# Side-chain requirements of a minibinder against a bacterial CoA-binding domain-containing protein

The surface that the binder covers on its target, a bacterial CoA-binding domain-containing protein, consists largely of loops and adjoining helices. It includes neighbouring arginine and tyrosine residues, a proline-glycine loop, and a mostly nonpolar stretch running from a strand into a helix. The 81-residue minibinder meets it chiefly with its first two helices. All structures and binding outcomes described here are computed, and none is measured.

Target sequence: MNKKTVIIGATTNPSRYAYFAADRLTNAGHEIVPVGIKKGEVFGEQILDIRKSPKVDNVDTVTLYLGARHQPEYYDYLLSLNPKRIIFNPGTENPELVNLAKEKGIETEYACTLVMLGSGVY

Starting binder sequence: SKLMMFILDFFYHYSDTMAENSPDASLELIISRFKKFMVKKYGITEELIDEMVKIFLEVAKKYHPKNHAEMFALLRKRVGV

The predicted pose of the binder on its target:
Amino acid sequence: MNKKTVIIGATTNPSRYAYFAADRLTNAGHEIVPVGIKKGEVFGEQILDIRKSPKVDNVDTVTLYLGARHQPEYYDYLLSLNPKRIIFNPGTENPELVNLAKEKGIETEYACTLVMLGSGVY
Amino acid sequence: SKLMMFILDFFYHYSDTMAENSPDASLELIISRFKKFMVKKYGITEELIDEMVKIFLEVAKKYHPKNHAEMFALLRKRVGV
Repeated sequence: MNKKTVIIGATTNPSRYAYFAADRLTNAGHEIVPVGIKKGEVFGEQILDIRKSPKVDNVDTVTLYLGARHQPEYYDYLLSLNPKRIIFNPGTENPELVNLAKEKGIETEYACTLVMLGSGVY
Repeated sequence: SKLMMFILDFFYHYSDTMAENSPDASLELIISRFKKFMVKKYGITEELIDEMVKIFLEVAKKYHPKNHAEMFALLRKRVGV
């Protein structure tokens, strides 16, 4: 089942968990939209510059690889994506954004995307 | 047991992801959040999680494994799997 996923904090660095997530999502048959401040391509998709608030339609999931202290400047953008859910990976947990997402009817989950994909519960 | 190895493997990935996204997070914070998550998500007892984290940290301190494969092999030997 394709769950179109925006990856916040995307990177071309193959030692990072956002890179692992992009790889596993693609291999599981999910369309990915990498978004972040870094340049390059991951698994055939160009990283979109988050500072330009790139529009993405039909988002199922936003997966965050952006530490909580860096999230406030992007609240409006993240919410504008209107995903069905936001997954807060370890170290990204943010009660303020959770509350804002709930006000817009967006589901939130503190989880680990890589483990969810590996265990078949994504 | 398979459950023990699941907890240990998950803690490896959880703690590494946490350190990437929150470099200033203390080990105490990482353990506290991991325990809350595992109890809430999987219903695993705090006592079992505490035991597994203790084993993990003992193995890490004693052997200083360089990667996931080395760590996982050492953990398997330690818990008898």

Each variant is made from, and compared with, the template, meaning the best design up to that point. Substitutions always refer to the binder.

(1) The substitution p.Ser22Phe alters a loop serine that rests against target Gly91. It is predicted to be severely damaging, and no reliable binding mode emerges. A phenyl ring may be too large for a position so close to the target backbone.

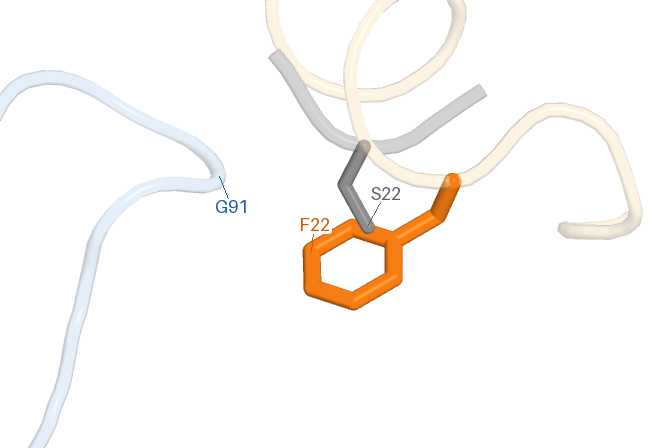
Close-up of p.Ser22Phe, with the old side chain in gray, the new one in orange and target Gly91 in blue. Here and below, any dashes link polar atoms that lie close in one sampled model; the description keeps to bonds found in a majority of the models.

(2) In p.Tyr14Val, valine replaces a helix 1 tyrosine that lies against target Pro90. The variant greatly underperforms in silico and cannot be placed on the target with confidence. Aromatic rings stack well on proline, and the short, branched valine probably cannot supply that contact.

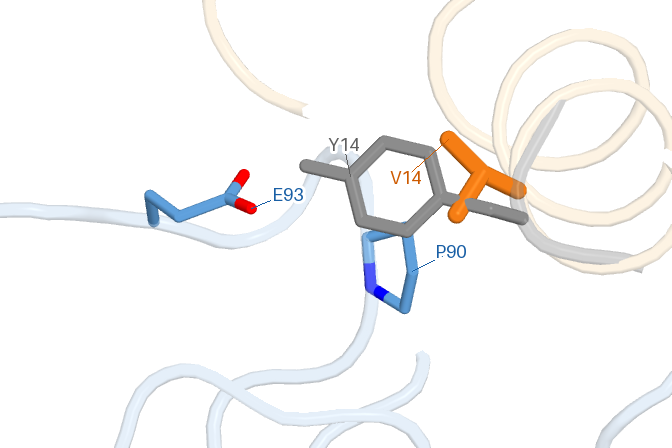
The p.Tyr14Val variant laid onto the template's pose, with target Pro90 and Glu93.

(3) One helical turn along, p.Met18Tyr replaces a methionine that also touches target Pro90. This is predicted to strengthen binding, and the variant becomes the template. The tyrosine covers both Pro90 and Gly91 of the target, and binder Thr17 gains contact with target Tyr65, although binder Arg33 loses its salt bridge to target Glu93. A flat, rigid ring plausibly fits the proline-glycine surface better than a flexible chain does.

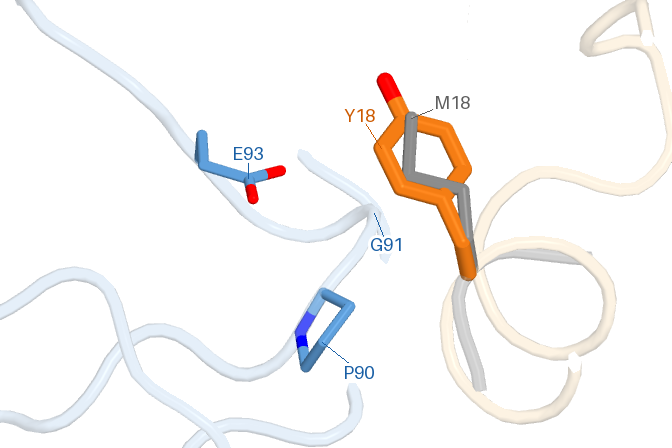
Close-up of p.Met18Tyr with target Pro90, Gly91 and Glu93.

(4) With p.Tyr18Gln, the ring covering target Pro90 and Gly91 gives way to an amide. The predicted loss is large, and the bound arrangement becomes uncertain. Glutamine, polar and flexible, probably offers this loop too little nonpolar surface.

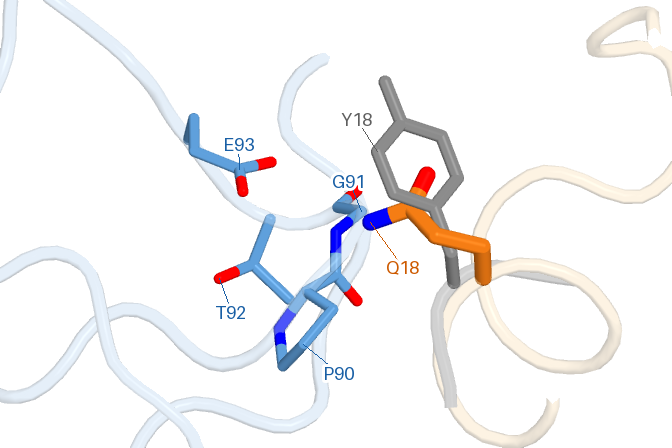
The p.Tyr18Gln variant superposed on the template's pose, beside target Pro90, Gly91, Thr92 and Glu93.

(5) The substitution p.Leu3Glu puts a charge in place of a helix 1 leucine that has no persistent target contact. It is predicted to be harmless but brings no gain, so the template stands. Glutamate also stays clear of the target, which presumably explains the indifference.

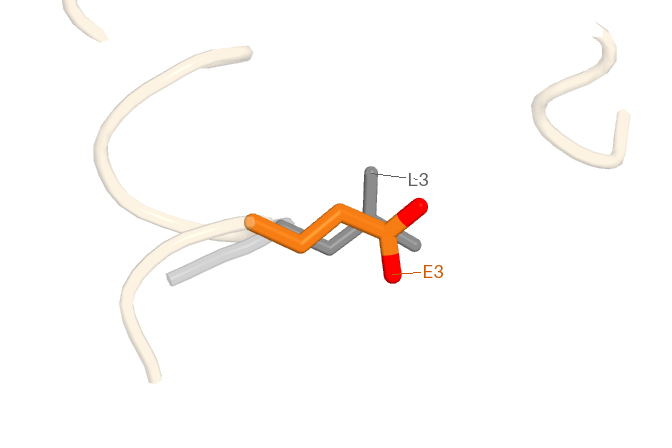
Close-up of p.Leu3Glu, with no target residue near enough to be drawn.

(6) In p.Tyr18Arg, a long cationic side chain replaces the tyrosine on target Pro90 and Gly91. Binding is predicted to weaken sharply, with no dependable model of the complex. Although target Glu93 is nearby, a complementary charge apparently cannot make up for the ring's packing.

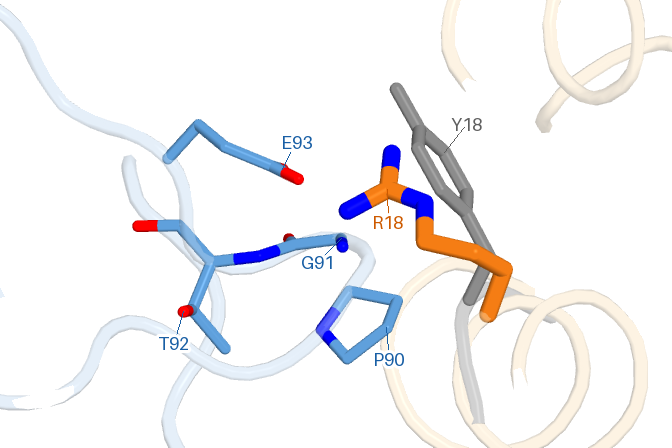
The p.Tyr18Arg variant laid onto the template's pose, with target Pro90, Gly91, Thr92 and Glu93.

(7) The same tyrosine, lying over target Pro90 and Gly91, is replaced in p.Tyr18Thr. This variant underperforms in silico, and tyrosine is retained. Threonine still touches both residues, while binder Tyr14 and Arg33 gain polar interactions with target Glu93 and binder Ser22 meets target Gly91. These additions seem not to offset a smaller packing surface and a β-branched shape that helices disfavour.

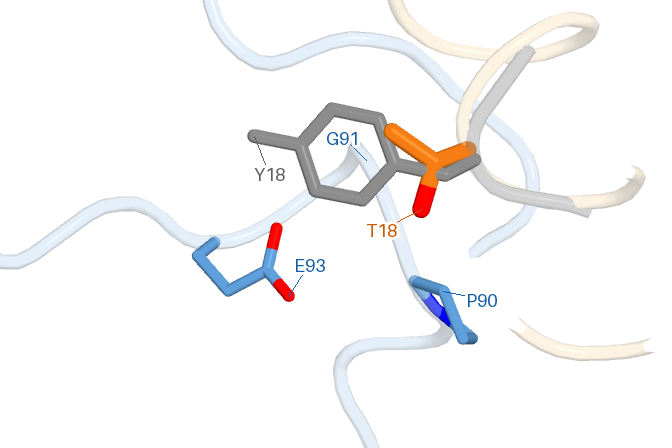
Close-up of p.Tyr18Thr with target Pro90, Gly91 and Glu93.

(8) The substitution p.Phe10Ser removes a helix 1 ring that contacts target Cys112 and Val115. The predicted gain is large, and this variant, which also carries Tyr18, becomes the template. Serine keeps only the contact with target Val115, but binder Phe6 now reaches target Val115 and Ser119, and binder Tyr18 hydrogen-bonds to target Glu93. Binder Asn21 loses contact with target Tyr65. The bulky ring may have kept the helix from settling against the target.

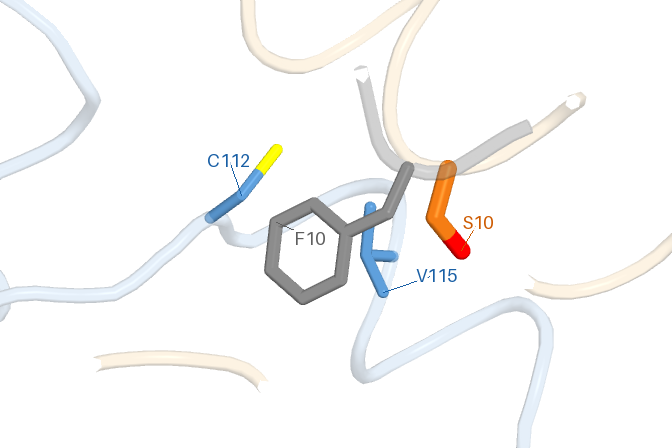
Close-up of p.Phe10Ser with target Cys112 and Val115.

(9) In helix 2, p.Phe37Tyr adds a hydroxyl to a ring seated among target Ala111, Cys112, Val115 and Met116. The change is predicted to be harmful and is not kept. Tyrosine touches target Ala111 and hydrogen-bonds to the Cys112 backbone but leaves Val115 and Met116, while binder Tyr18 and Arg33 lose contacts with target Glu93. Accommodating the hydroxyl probably draws the ring out of its nonpolar seat.

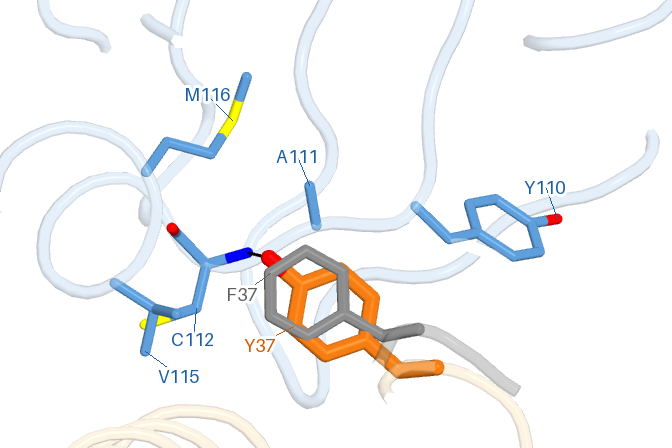
Close-up of p.Phe37Tyr with target Tyr110, Ala111, Cys112, Val115 and Met116.

(10) The substitution p.Asp16Ser shortens a helix 1 residue that both touches and hydrogen-bonds to target Tyr17. It is predicted to be tolerated, leaving the template unchanged. Serine keeps the contact without the hydrogen bond, suggesting that this bond contributes little.

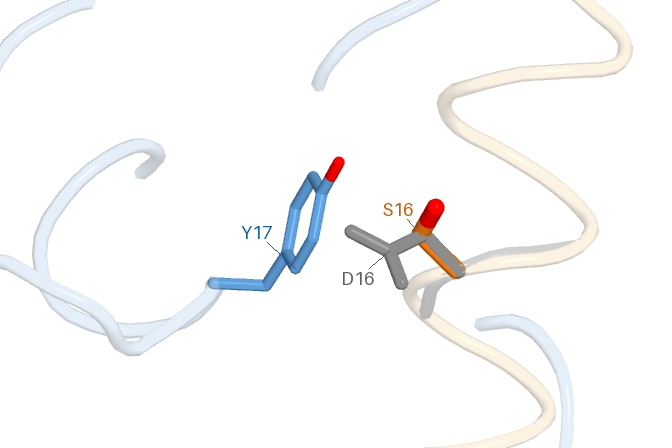
Close-up of p.Asp16Ser with target Tyr17.

(11) In p.Asp16Asn, the same partner of target Tyr17 loses its charge but keeps its size. Predicted binding is essentially unchanged, and aspartate stays. Asparagine rests on target Tyr17 without a hydrogen bond, and the bond from binder Tyr18 to target Glu93 also disappears. The negative charge appears dispensable.

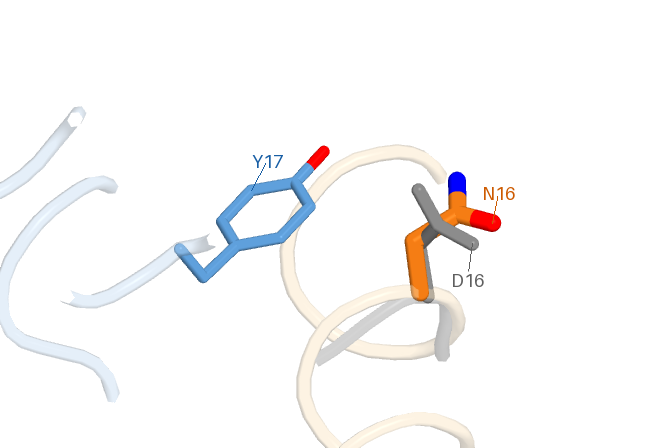
Close-up of p.Asp16Asn with target Tyr17.

(12) The substitution p.Thr17Asn changes a helix 1 residue lying among target Tyr17, Tyr65 and Pro90. The variant roughly matches the template in silico and is not carried forward. Asparagine gives up target Tyr65 alone, while binder His13 gains contact with target Leu114, so the two changes may balance.

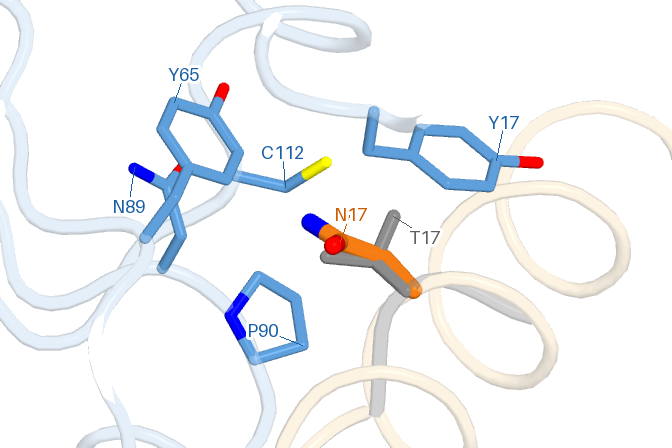
Close-up of p.Thr17Asn with target Tyr17, Tyr65, Asn89, Pro90 and Cys112.

(13) With p.Tyr42Phe, the hydroxyl is removed from a helix 2 residue that contacts target Val115, Ser119 and Val121 and hydrogen-bonds to that serine. This is predicted to be harmless, and the template stands. Phenylalanine preserves the packing, which seems to matter more than the lost bond.

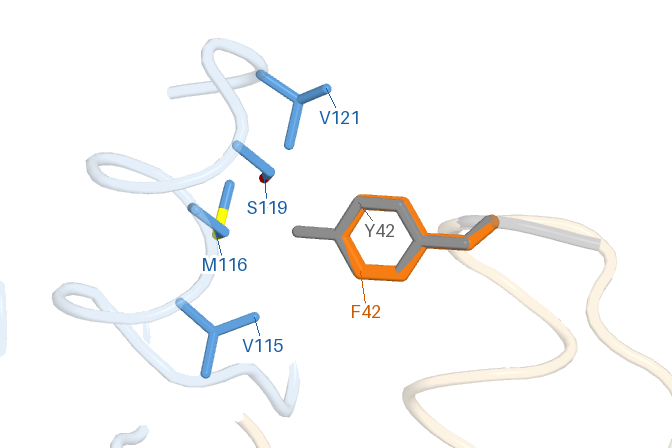
Close-up of p.Tyr42Phe with target Val115, Met116, Ser119 and Val121.

(14) In p.Phe37Ile, a branched aliphatic chain replaces the ring on target Ala111, Cys112, Val115 and Met116. The result is a predicted loss, so phenylalanine remains. Isoleucine only grazes target Tyr110 and Ala111, and binder Lys41 loses contact with target Val121. Hydrophobicity alone appears insufficient without the reach of the ring.

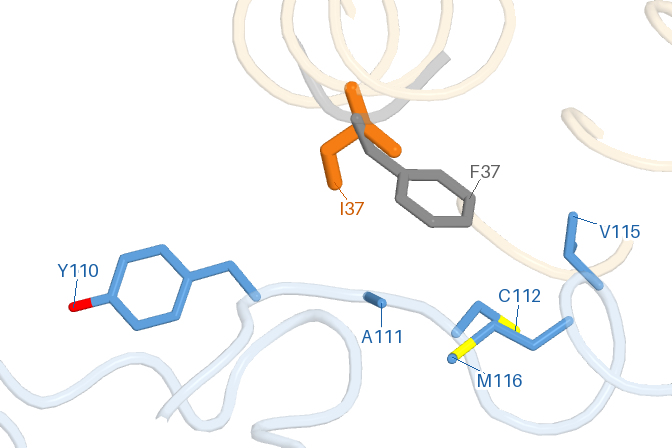
Close-up of p.Phe37Ile with target Tyr110, Ala111, Cys112, Val115 and Met116.

(15) The substitution p.Ser10Ala takes the hydroxyl from the serine touching target Val115. Its predicted effect is neutral, and serine is kept. Alanine makes the same contact, which suggests that the advantage over phenylalanine comes from small size rather than polarity.

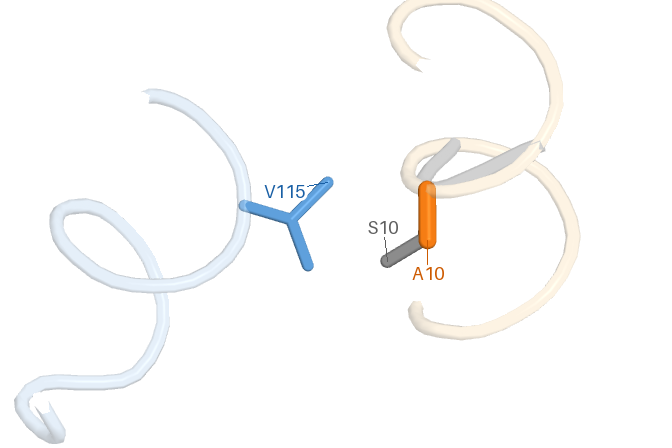
Close-up of p.Ser10Ala with target Val115.

(16) In p.Tyr18Phe, the residue replaced lies against target Pro90, Gly91 and Glu93 and hydrogen-bonds to the last. The change is predicted to be tolerated, without displacing the template. Phenylalanine loses target Glu93 but still covers Pro90 and Gly91. Taken with the methionine, glutamine, arginine and threonine results, this points to the aromatic ring as the useful feature.

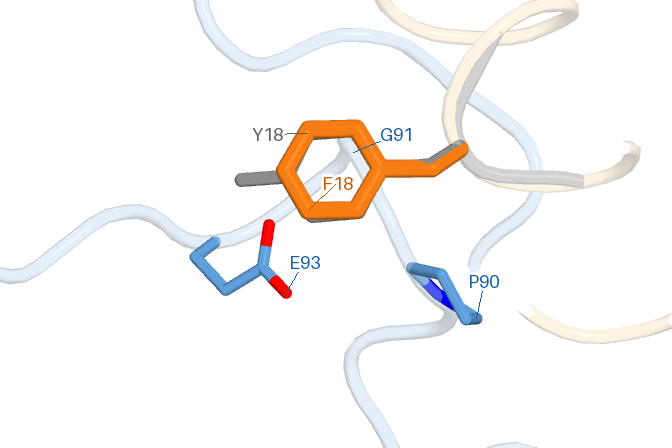
Close-up of p.Tyr18Phe with target Pro90, Gly91 and Glu93.

(17) The substitution p.Tyr42Leu removes the ring that contacts target Val115, Ser119 and Val121. Neither gain nor loss is predicted, and the template is retained. Leucine touches target Ser119 and Val121 without a hydrogen bond, and both it and binder Phe6 lose target Val115. A moderately large nonpolar side chain seems sufficient here.

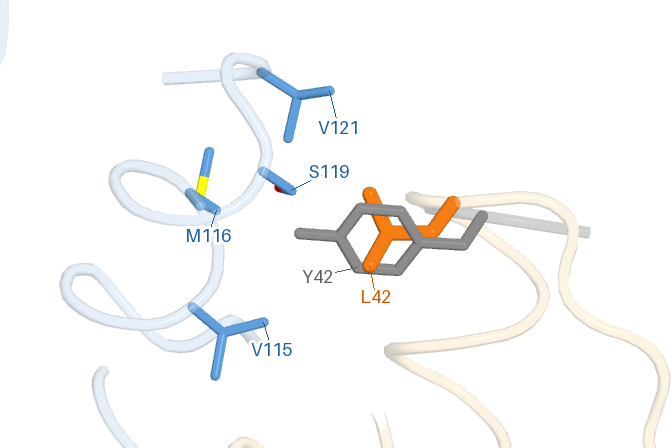
Close-up of p.Tyr42Leu with target Val115, Met116, Ser119 and Val121.

The best design overall is variant 8, p.Phe10Ser + p.Met18Tyr. It far outperforms the starting binder in silico, and its interface is modelled with confidence.

Final binder sequence: SKLMMFILDSFYHYSDTYAENSPDASLELIISRFKKFMVKKYGITEELIDEMVKIFLEVAKKYHPKNHAEMFALLRKRVGV

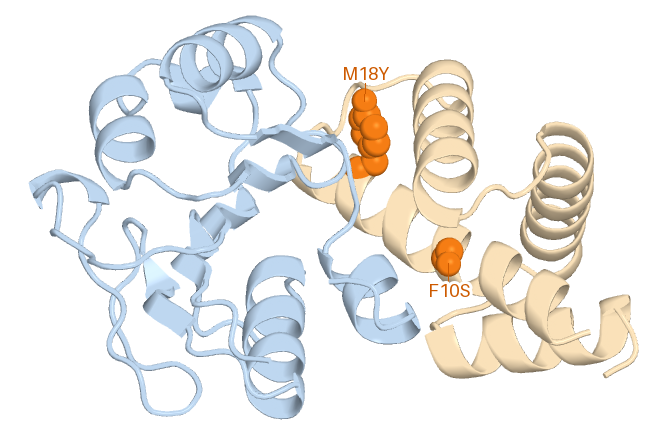
The final complex, with the target in pale blue, the binder in pale orange and the side chains of p.Phe10Ser + p.Met18Tyr as orange spheres.

The predictions favour an interface carried by aromatic residues at three binder positions: Tyr14 on target Pro90, tyrosine or phenylalanine at position 18 over target Pro90 and Gly91, and Phe37 against target Ala111, Cys112, Val115 and Met116. They also favour small residues where the chains appear to approach closely, namely serine or alanine at binder position 10 and serine at 22. In the final model, binder Glu20, Arg33 and Lys41 form salt bridges with target Arg16, Glu93 and Glu109, respectively, though no variant tests these binder residues directly.

Binder positions 3, 16, 17 and 42 accept the substitutions tried, and the hydrogen bonds from positions 16, 18 and 42 each appear dispensable. The choices to avoid in the binder, according to the predictions, are a bulky ring at 10 or 22, a nonaromatic residue of the kinds tried at 14, 18 or 37, and a hydroxyl on the ring at 37.